# Nanobody variants against an Emticicia LytTR family regulator

The modelled nanobody covered a surface of strands and adjoining loops on a LytTR family transcriptional regulator from Emticicia. This surface mixed aromatic side chains, acidic groups and exposed backbone.

Target sequence: MKLIANIPLEQILFLQADINYTQIFLSCGRTLLSGFTLKKYEDFFEQENFLRVHRSYLINRNHIHHYDSSSSNIYLSDGTVIGVSRRRRDMIQSMVA

Starting nanobody: QVQLVESGGGLVQAGGSLRLSCAASGNISSYSSLGWYRQTPGSQRELVATIWPLLRSGAGNTNYVDSVKGRFTISGDNAKNTVYLQMSSLKPEDTAVYYCNLRERDDDDGRIYPYWGQGTQVTVSS

In silico complex, binder last:
Amino acid sequence: MKLIANIPLEQILFLQADINYTQIFLSCGRTLLSGFTLKKYEDFFEQENFLRVHRSYLINRNHIHHYDSSSSNIYLSDGTVIGVSRRRRDMIQSMVA
Amino acid sequence: QVQLVESGGGLVQAGGSLRLSCAASGNISSYSSLGWYRQTPGSQRELVATIWPLLRSGAGNTNYVDSVKGRFTISGDNAKNTVYLQMSSLKPEDTAVYYCNLRERDDDDGRIYPYWGQGTQVTVSS
């Protein structure tokens, strides 16, 4: 993962799938485009504090501002709003509540 | 397709106040958020404050970087698609180019689309 090799993990807010690519959203507001799939990043971050909350989203748990269970939306520290897939709602509720 | 226009920057003495405005044109989804970032030469851009547009979700959520808490207030006017950053008790360390950012979550595909303004200079003299 050369693209992110020199990026501190705390600077990664979340990753968003874009067909066969992955957009990486950084805390400075910039985005990077990676040729690896979101699943490859999920596997790469297996031992880190990242959560797969949707088929299209892998988020850094350290950047969760709060979770709204009534809407199933995660609110990140930069104001980004990410929907949790139906299949993952129970797991996410137990992990972020 | 979405355009952001910042205004309100300028030169002010330490201890003074400025109000930045960010007006968004175009359609904004229910789960979009607006925020302010700032950048000094030689540094990375940093988040200053963010707010969700206030729709039906109740009071908007806000977040501030620690260095501006108690001095800066972010607010919105949904009728004008405009977000404000009221800056008070300004310090020379607040000197930067301030950028407006929109994180739009598309209602159809659920994807996040970032949009940026061109920036407005804030200069705080000692």

All structures and effects on binding were computed predictions rather than measurements. Numbering runs sequentially along each chain, without an antibody scheme. Every replacement was made in the binder, on the best design so far, called the reference.

## 1. P114L

Pro114 in CDR3 rested against target Phe25. Following P114L, the binder was predicted to bind far more weakly. No reliable pose emerged; leucine may have fitted poorly or altered the loop.

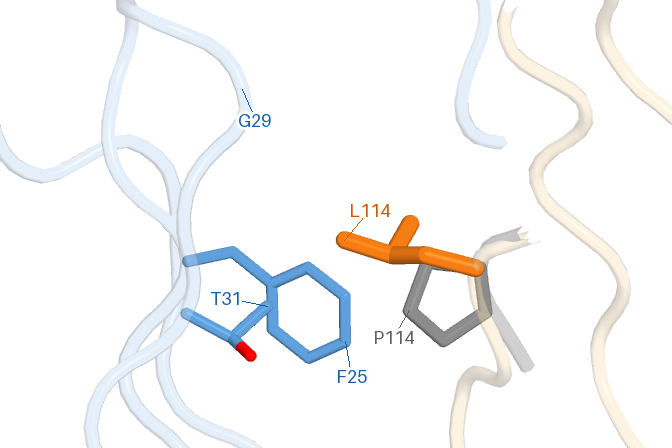
P114L near target Phe25, with the old side chain gray, the new one orange and target residues blue. Dashes in these pictures mark polar contacts in a single prediction; the text follows the consensus of the predictions, so the two can differ.

## 2. R103Y

Arg103 in CDR3 touched target Phe25 and formed a salt bridge with target Asp78. For R103Y, predicted binding deteriorated sharply. The placement was uncertain, possibly because tyrosine could not supply the positive charge.

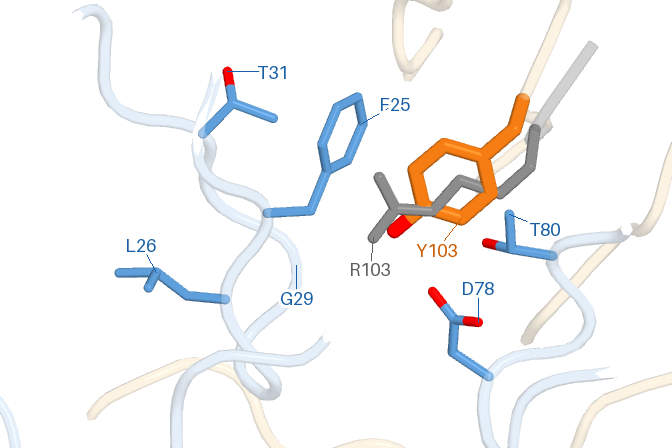
R103Y near target Phe25 and Asp78.

## 3. R103A

Alanine replaced the same arginine beside target Phe25 and Asp78. This variant performed far worse than the reference in prediction. Its pose was also unresolved, suggesting that tyrosine's bulk had not been the only problem.

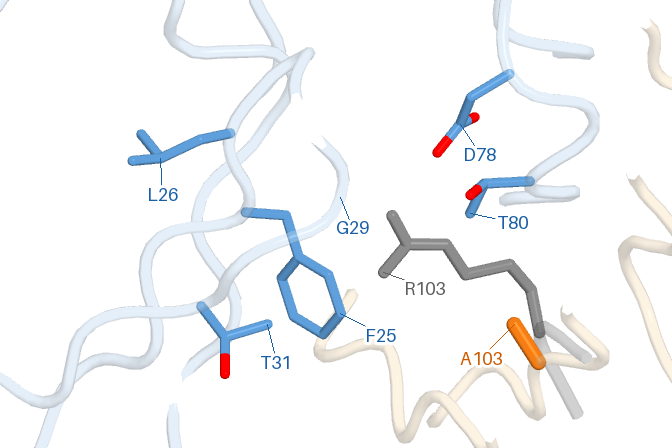
R103A near target Phe25 and Asp78.

## 4. P53N and R111F

Pro53 in CDR2 had no persistent contact, while Arg111 in CDR3 paired with target Asp18 and hydrogen-bonded to the target's Ala17 backbone. The variant was predicted to bind better and became the reference.

Asn53 touched and hydrogen-bonded to target Tyr75, and Phe111 lay against target Gln16 and Asp18. Binder Trp52 lost its hydrogen bond to the target's Gly79 backbone. The new contacts apparently outweighed the losses, though neither replacement could be credited alone.

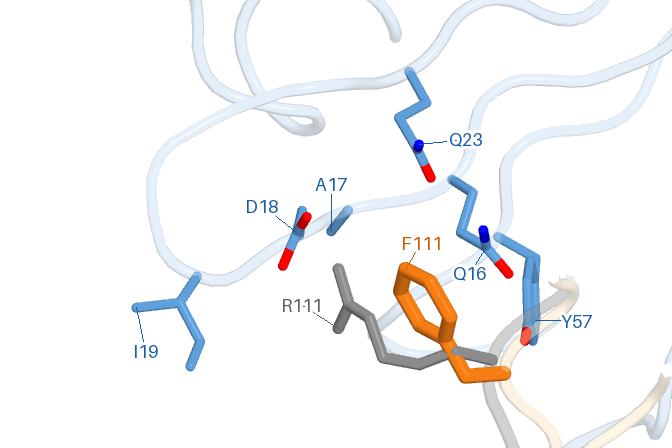
R111F near target Gln16 and Asp18.

## 5. S33G and I112D

Ser33 in CDR1 hydrogen-bonded to the target's Gly79 backbone. Ile112 in CDR3 sat among target Phe14, Gln16, Phe25, Tyr57 and Thr80. Computed binding fell far below that of the reference, with no dependable pose. Burying a carboxylate among aromatic rings was probably costly, although losing the serine may have contributed.

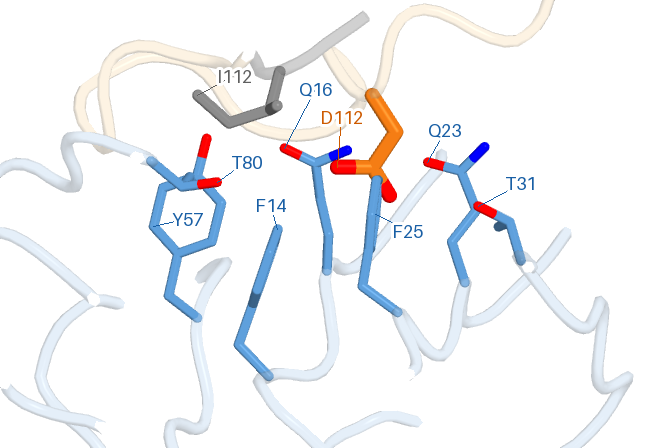
I112D near target Phe14, Phe25 and Tyr57.

## 6. T50G and G110V

Thr50 in CDR2 touched target Asp78, and the backbone of Gly110 in CDR3 hydrogen-bonded to target Tyr57. With both replacements applied, predicted binding went down steeply. The pose was uncertain; valine may have strained a turn suited to glycine, or the threonine contact may have mattered.

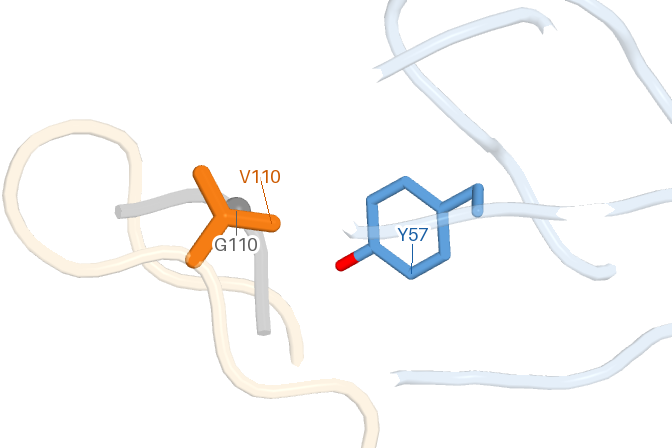
G110V near target Tyr57.

## 7. R103K and F111R

Binder Arg103 contacted target Phe25 and Asp78, and binder Phe111 contacted target Gln16 and Asp18. Following these replacements, the binder was expected to bind far more weakly. No clear pose emerged. Arginine had been tolerated at 111 in the starting design, which made the lysine the likelier cause.

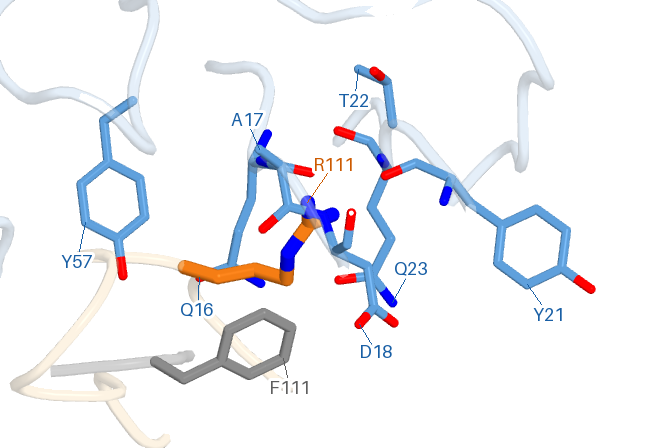
F111R near target Gln16 and Asp18.

## 8. F111L

Leucine replaced the binder ring lying against target Gln16 and Asp18. For F111L, modelled binding deteriorated greatly. The complex was poorly defined, so a need for the ring's broad surface in this reference remained a guess.

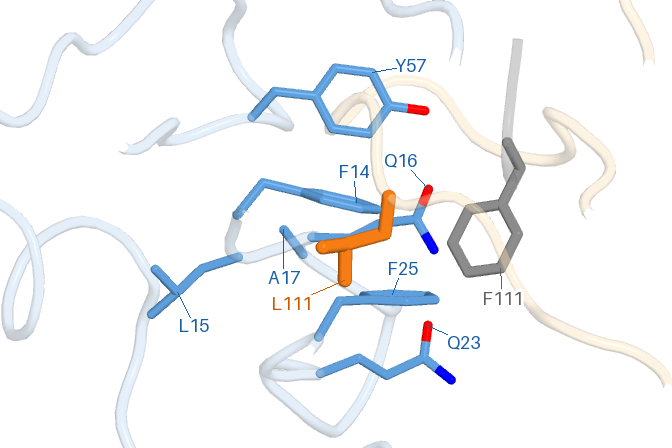
F111L near target Gln16 and Gln23.

## 9. R103K

Lysine replaced binder Arg103, the partner of target Phe25 and Asp78, with no other change. The variant performed far worse than the reference in prediction and lacked a reliable pose. Positive charge alone was apparently insufficient here; arginine's reach or flat guanidinium group may have helped.

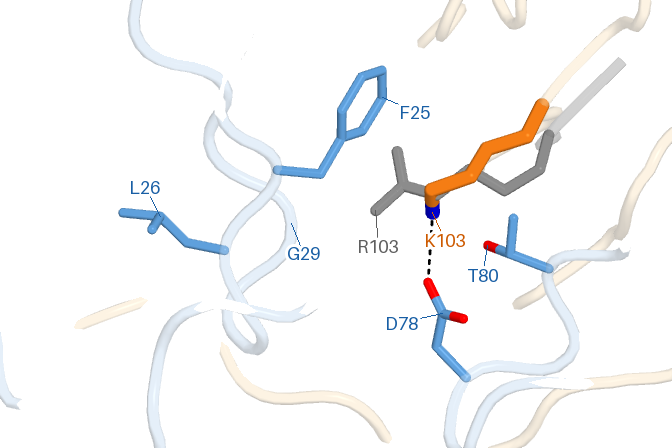
R103K near target Phe25, Asp78 and Thr80.

## 10. Y31I and P114W

Tyr31 in CDR1 touched target Val81, and binder Pro114 touched target Phe25. The variant was predicted to bind worse.

Trp114 spread across target Leu13, Phe25 and Gly29, but Ile31 made no lasting contact. Among other shifts, binder Asn53 let go of target Tyr75, while binder Trp52 regained its backbone hydrogen bond to target Gly79. The added packing seemingly did not repay the losses.

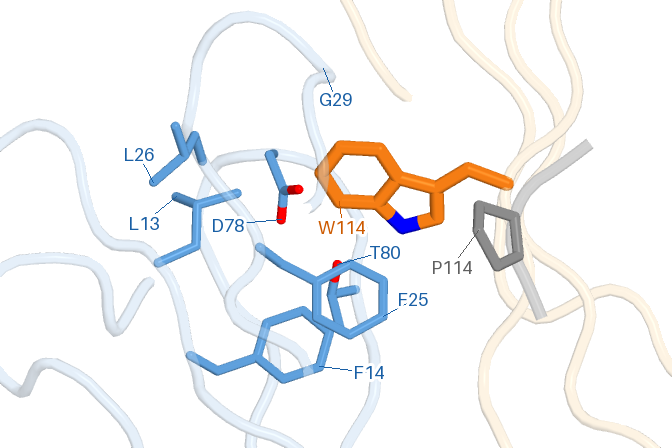
P114W near target Leu13, Phe25 and Gly29.

## 11. Y31F and F111Q

Binder Tyr31 lay against target Val81, and binder Phe111 against target Gln16 and Asp18. Computed binding deteriorated severely relative to the reference. Without a trustworthy pose, the effects of losing the hydroxyl at 31 and the nonpolar side chain at 111 could not be traced.

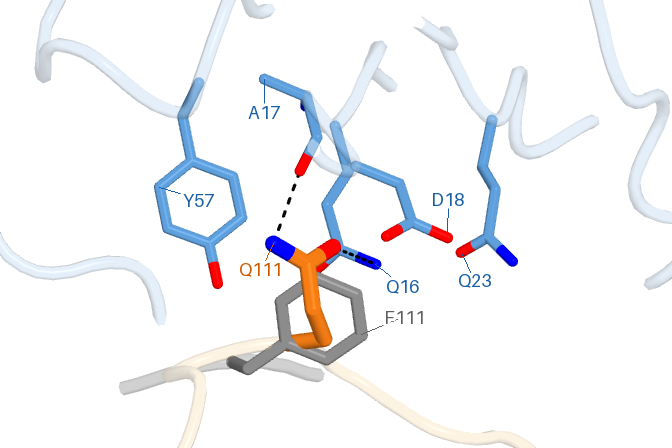
F111Q near target Gln16 and Asp18.

## 12. W52L and I112K

Trp52 in CDR2 covered target His65, Tyr75 and Gly79, while binder Ile112 occupied the target's aromatic patch. With both replaced, predicted binding dropped sharply and the placement became uncertain. Leucine probably covered less surface, and lysine would have brought charge into largely nonpolar surroundings.

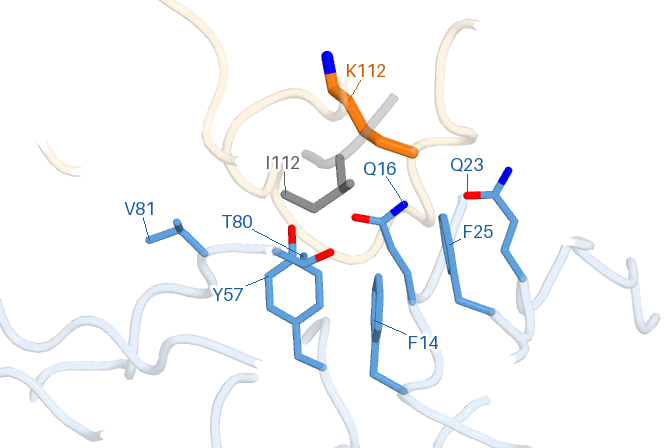
I112K near target Phe14, Phe25 and Tyr57.

## 13. Y31R and I112A

Binder Tyr31 touched target Val81, and binder Ile112 filled the same aromatic patch. Following these replacements, modelled binding was far weaker, with no settled pose. Alanine may have left the patch underfilled, although arginine at 31 could also have been responsible.

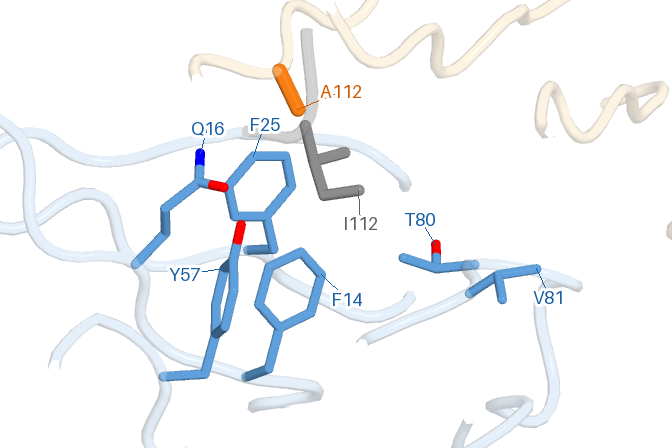
I112A near target Phe14, Phe25 and Tyr57.

## 14. G58N

Gly58 in CDR2 had no persistent target contact. For G58N, predicted binding improved, and the variant became the reference.

Asn58 made no lasting contact either. However, binder Thr50 now touched target Gly79, binder Trp52 hydrogen-bonded to that residue's backbone, and binder Asn63 leaned on target His65. Binder Asn53 lost its packing against target Tyr75. The benefit was probably indirect, through the shape of CDR2.

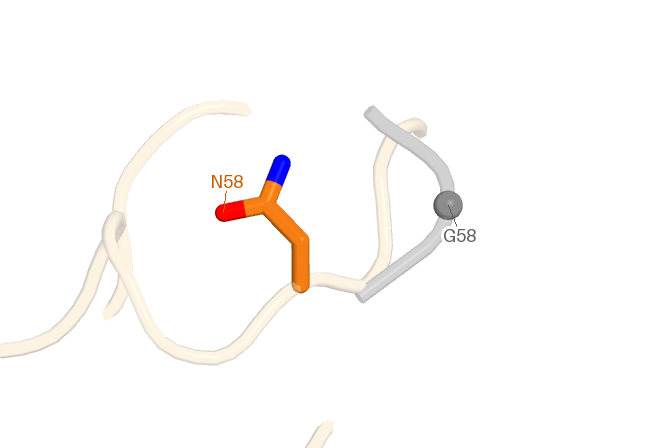
G58N, with no target residue close enough to be drawn.

## 15. R103K and P114V

Binder Arg103 and Pro114 both touched target Phe25, with the arginine also pairing with target Asp78. The variant performed better than the reference in prediction, and both replacements were kept.

Lys103 retained the salt bridge, hydrogen-bonded to the target's Asp78 backbone and lay along target Asp78 and Thr80. Val114 maintained the contact with target Phe25. Since R103K alone had fared badly, Val114, the inherited Asn58, or both probably allowed lysine to adopt this arrangement.

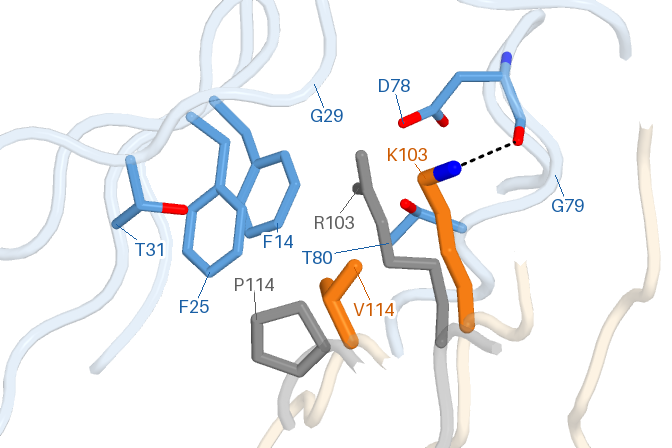
R103K and P114V near target Phe25, Asp78 and Thr80.

## 16. S32D and L55E

Neither Ser32 in CDR1 nor Leu55 in CDR2 consistently touched the target. The variant was predicted to bind far worse and had no reliable pose. Contacts did not explain this; the added negative charges may have disturbed the loops.

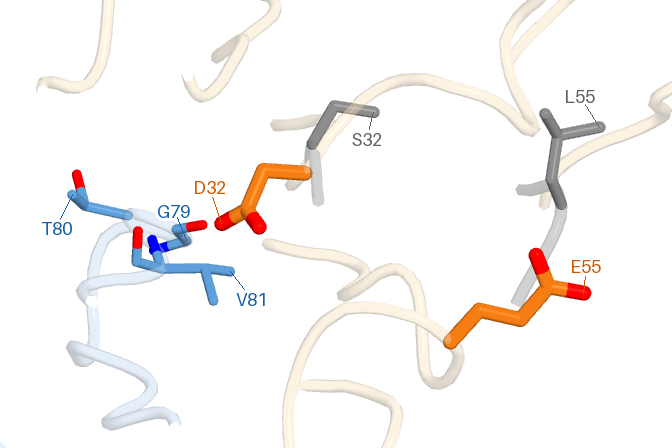
S32D and L55E with target Gly79, Thr80 and Val81.

## 17. R105L and F111M

Arg105 in CDR3 hydrogen-bonded to target Asn73 and the target's Val81 backbone. Binder Phe111 touched target Gln16, Asp18 and Gln23. Computed binding fell far below that of the reference, leaving the pose uncertain. Leucine's inability to make those hydrogen bonds was a plausible cause, though methionine's effect was not separated.

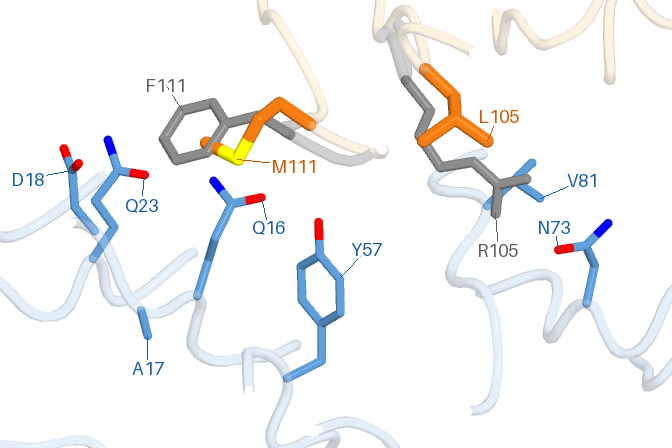
R105L and F111M near target Gln16, Asp18, Asn73 and Val81.

## 18. E104K and F111L

Glu104 in CDR3 had no lasting target contact, while binder Phe111 touched target Gln16, Asp18 and Gln23. With both replacements applied, predicted binding went up, and the variant became the reference.

Leu111 touched only target Gln16, and Lys104 had no regular target partner, so contacts did not explain the gain. The charge reversal or the replacements kept since variant 8 may have made leucine acceptable.

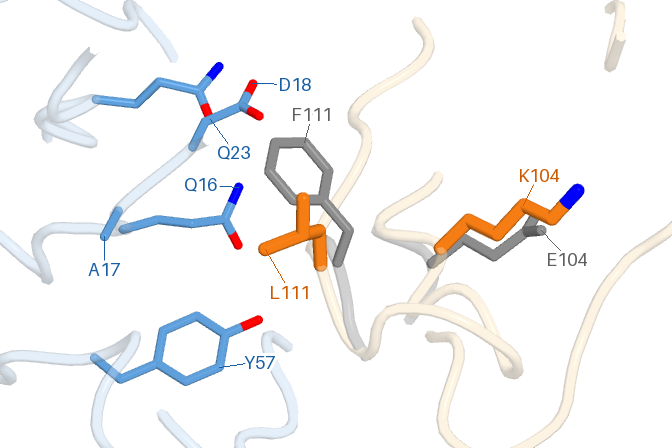
F111L and E104K with target Gln16, Asp18 and Gln23.

## The best design and what the target favors

Variant 18 was the best overall, carrying P53N, G58N, R103K, E104K, R111L and P114V relative to the start. It was predicted to bind far better than the starting nanobody, with a confidently modelled interface.

Final nanobody: QVQLVESGGGLVQAGGSLRLSCAASGNISSYSSLGWYRQTPGSQRELVATIWNLLRSNAGNTNYVDSVKGRFTISGDNAKNTVYLQMSSLKPEDTAVYYCNLKKRDDDDGLIYVYWGQGTQVTVSS

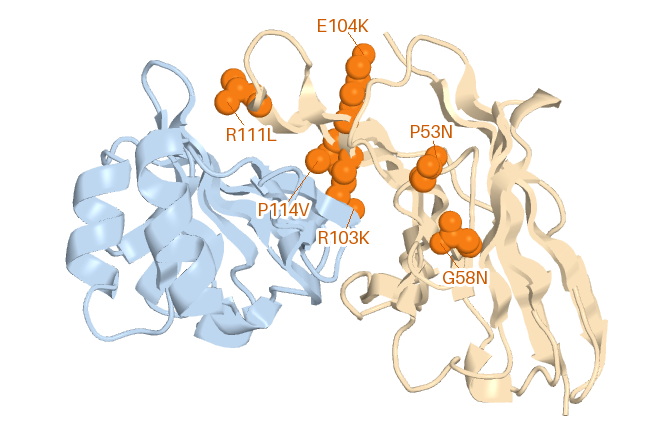
The final complex, with the target pale blue, the binder pale orange and side chains that differ from the start as orange spheres.

The predictions favored a CDR3 with nonpolar side chains on the target's aromatic patch: Ile112 against target Phe14, Phe25 and Tyr57, and compact proline or valine at 114. Backbone hydrogen bonds joined binder Gly110 to target Tyr57 and binder Ile112 to target Gln16. Every reference also kept a positive residue at 103 for target Asp78, and binder Arg105 for target Asn73 and Val81. Outside CDR3, aromatic Tyr31 and Trp52 supplied packing, while the binder's small polar Ser33 and Asn63 bonded to exposed target backbone.

Variants with charged or very small residues at 112, neutral residues at 103, or acids at both 32 and 55 were strongly disfavored, although much of that evidence came from paired replacements. Lysine at 103 and leucine at 111 were disfavored alone in an earlier reference yet belonged to the best design, so the predictions supported them only alongside other changes.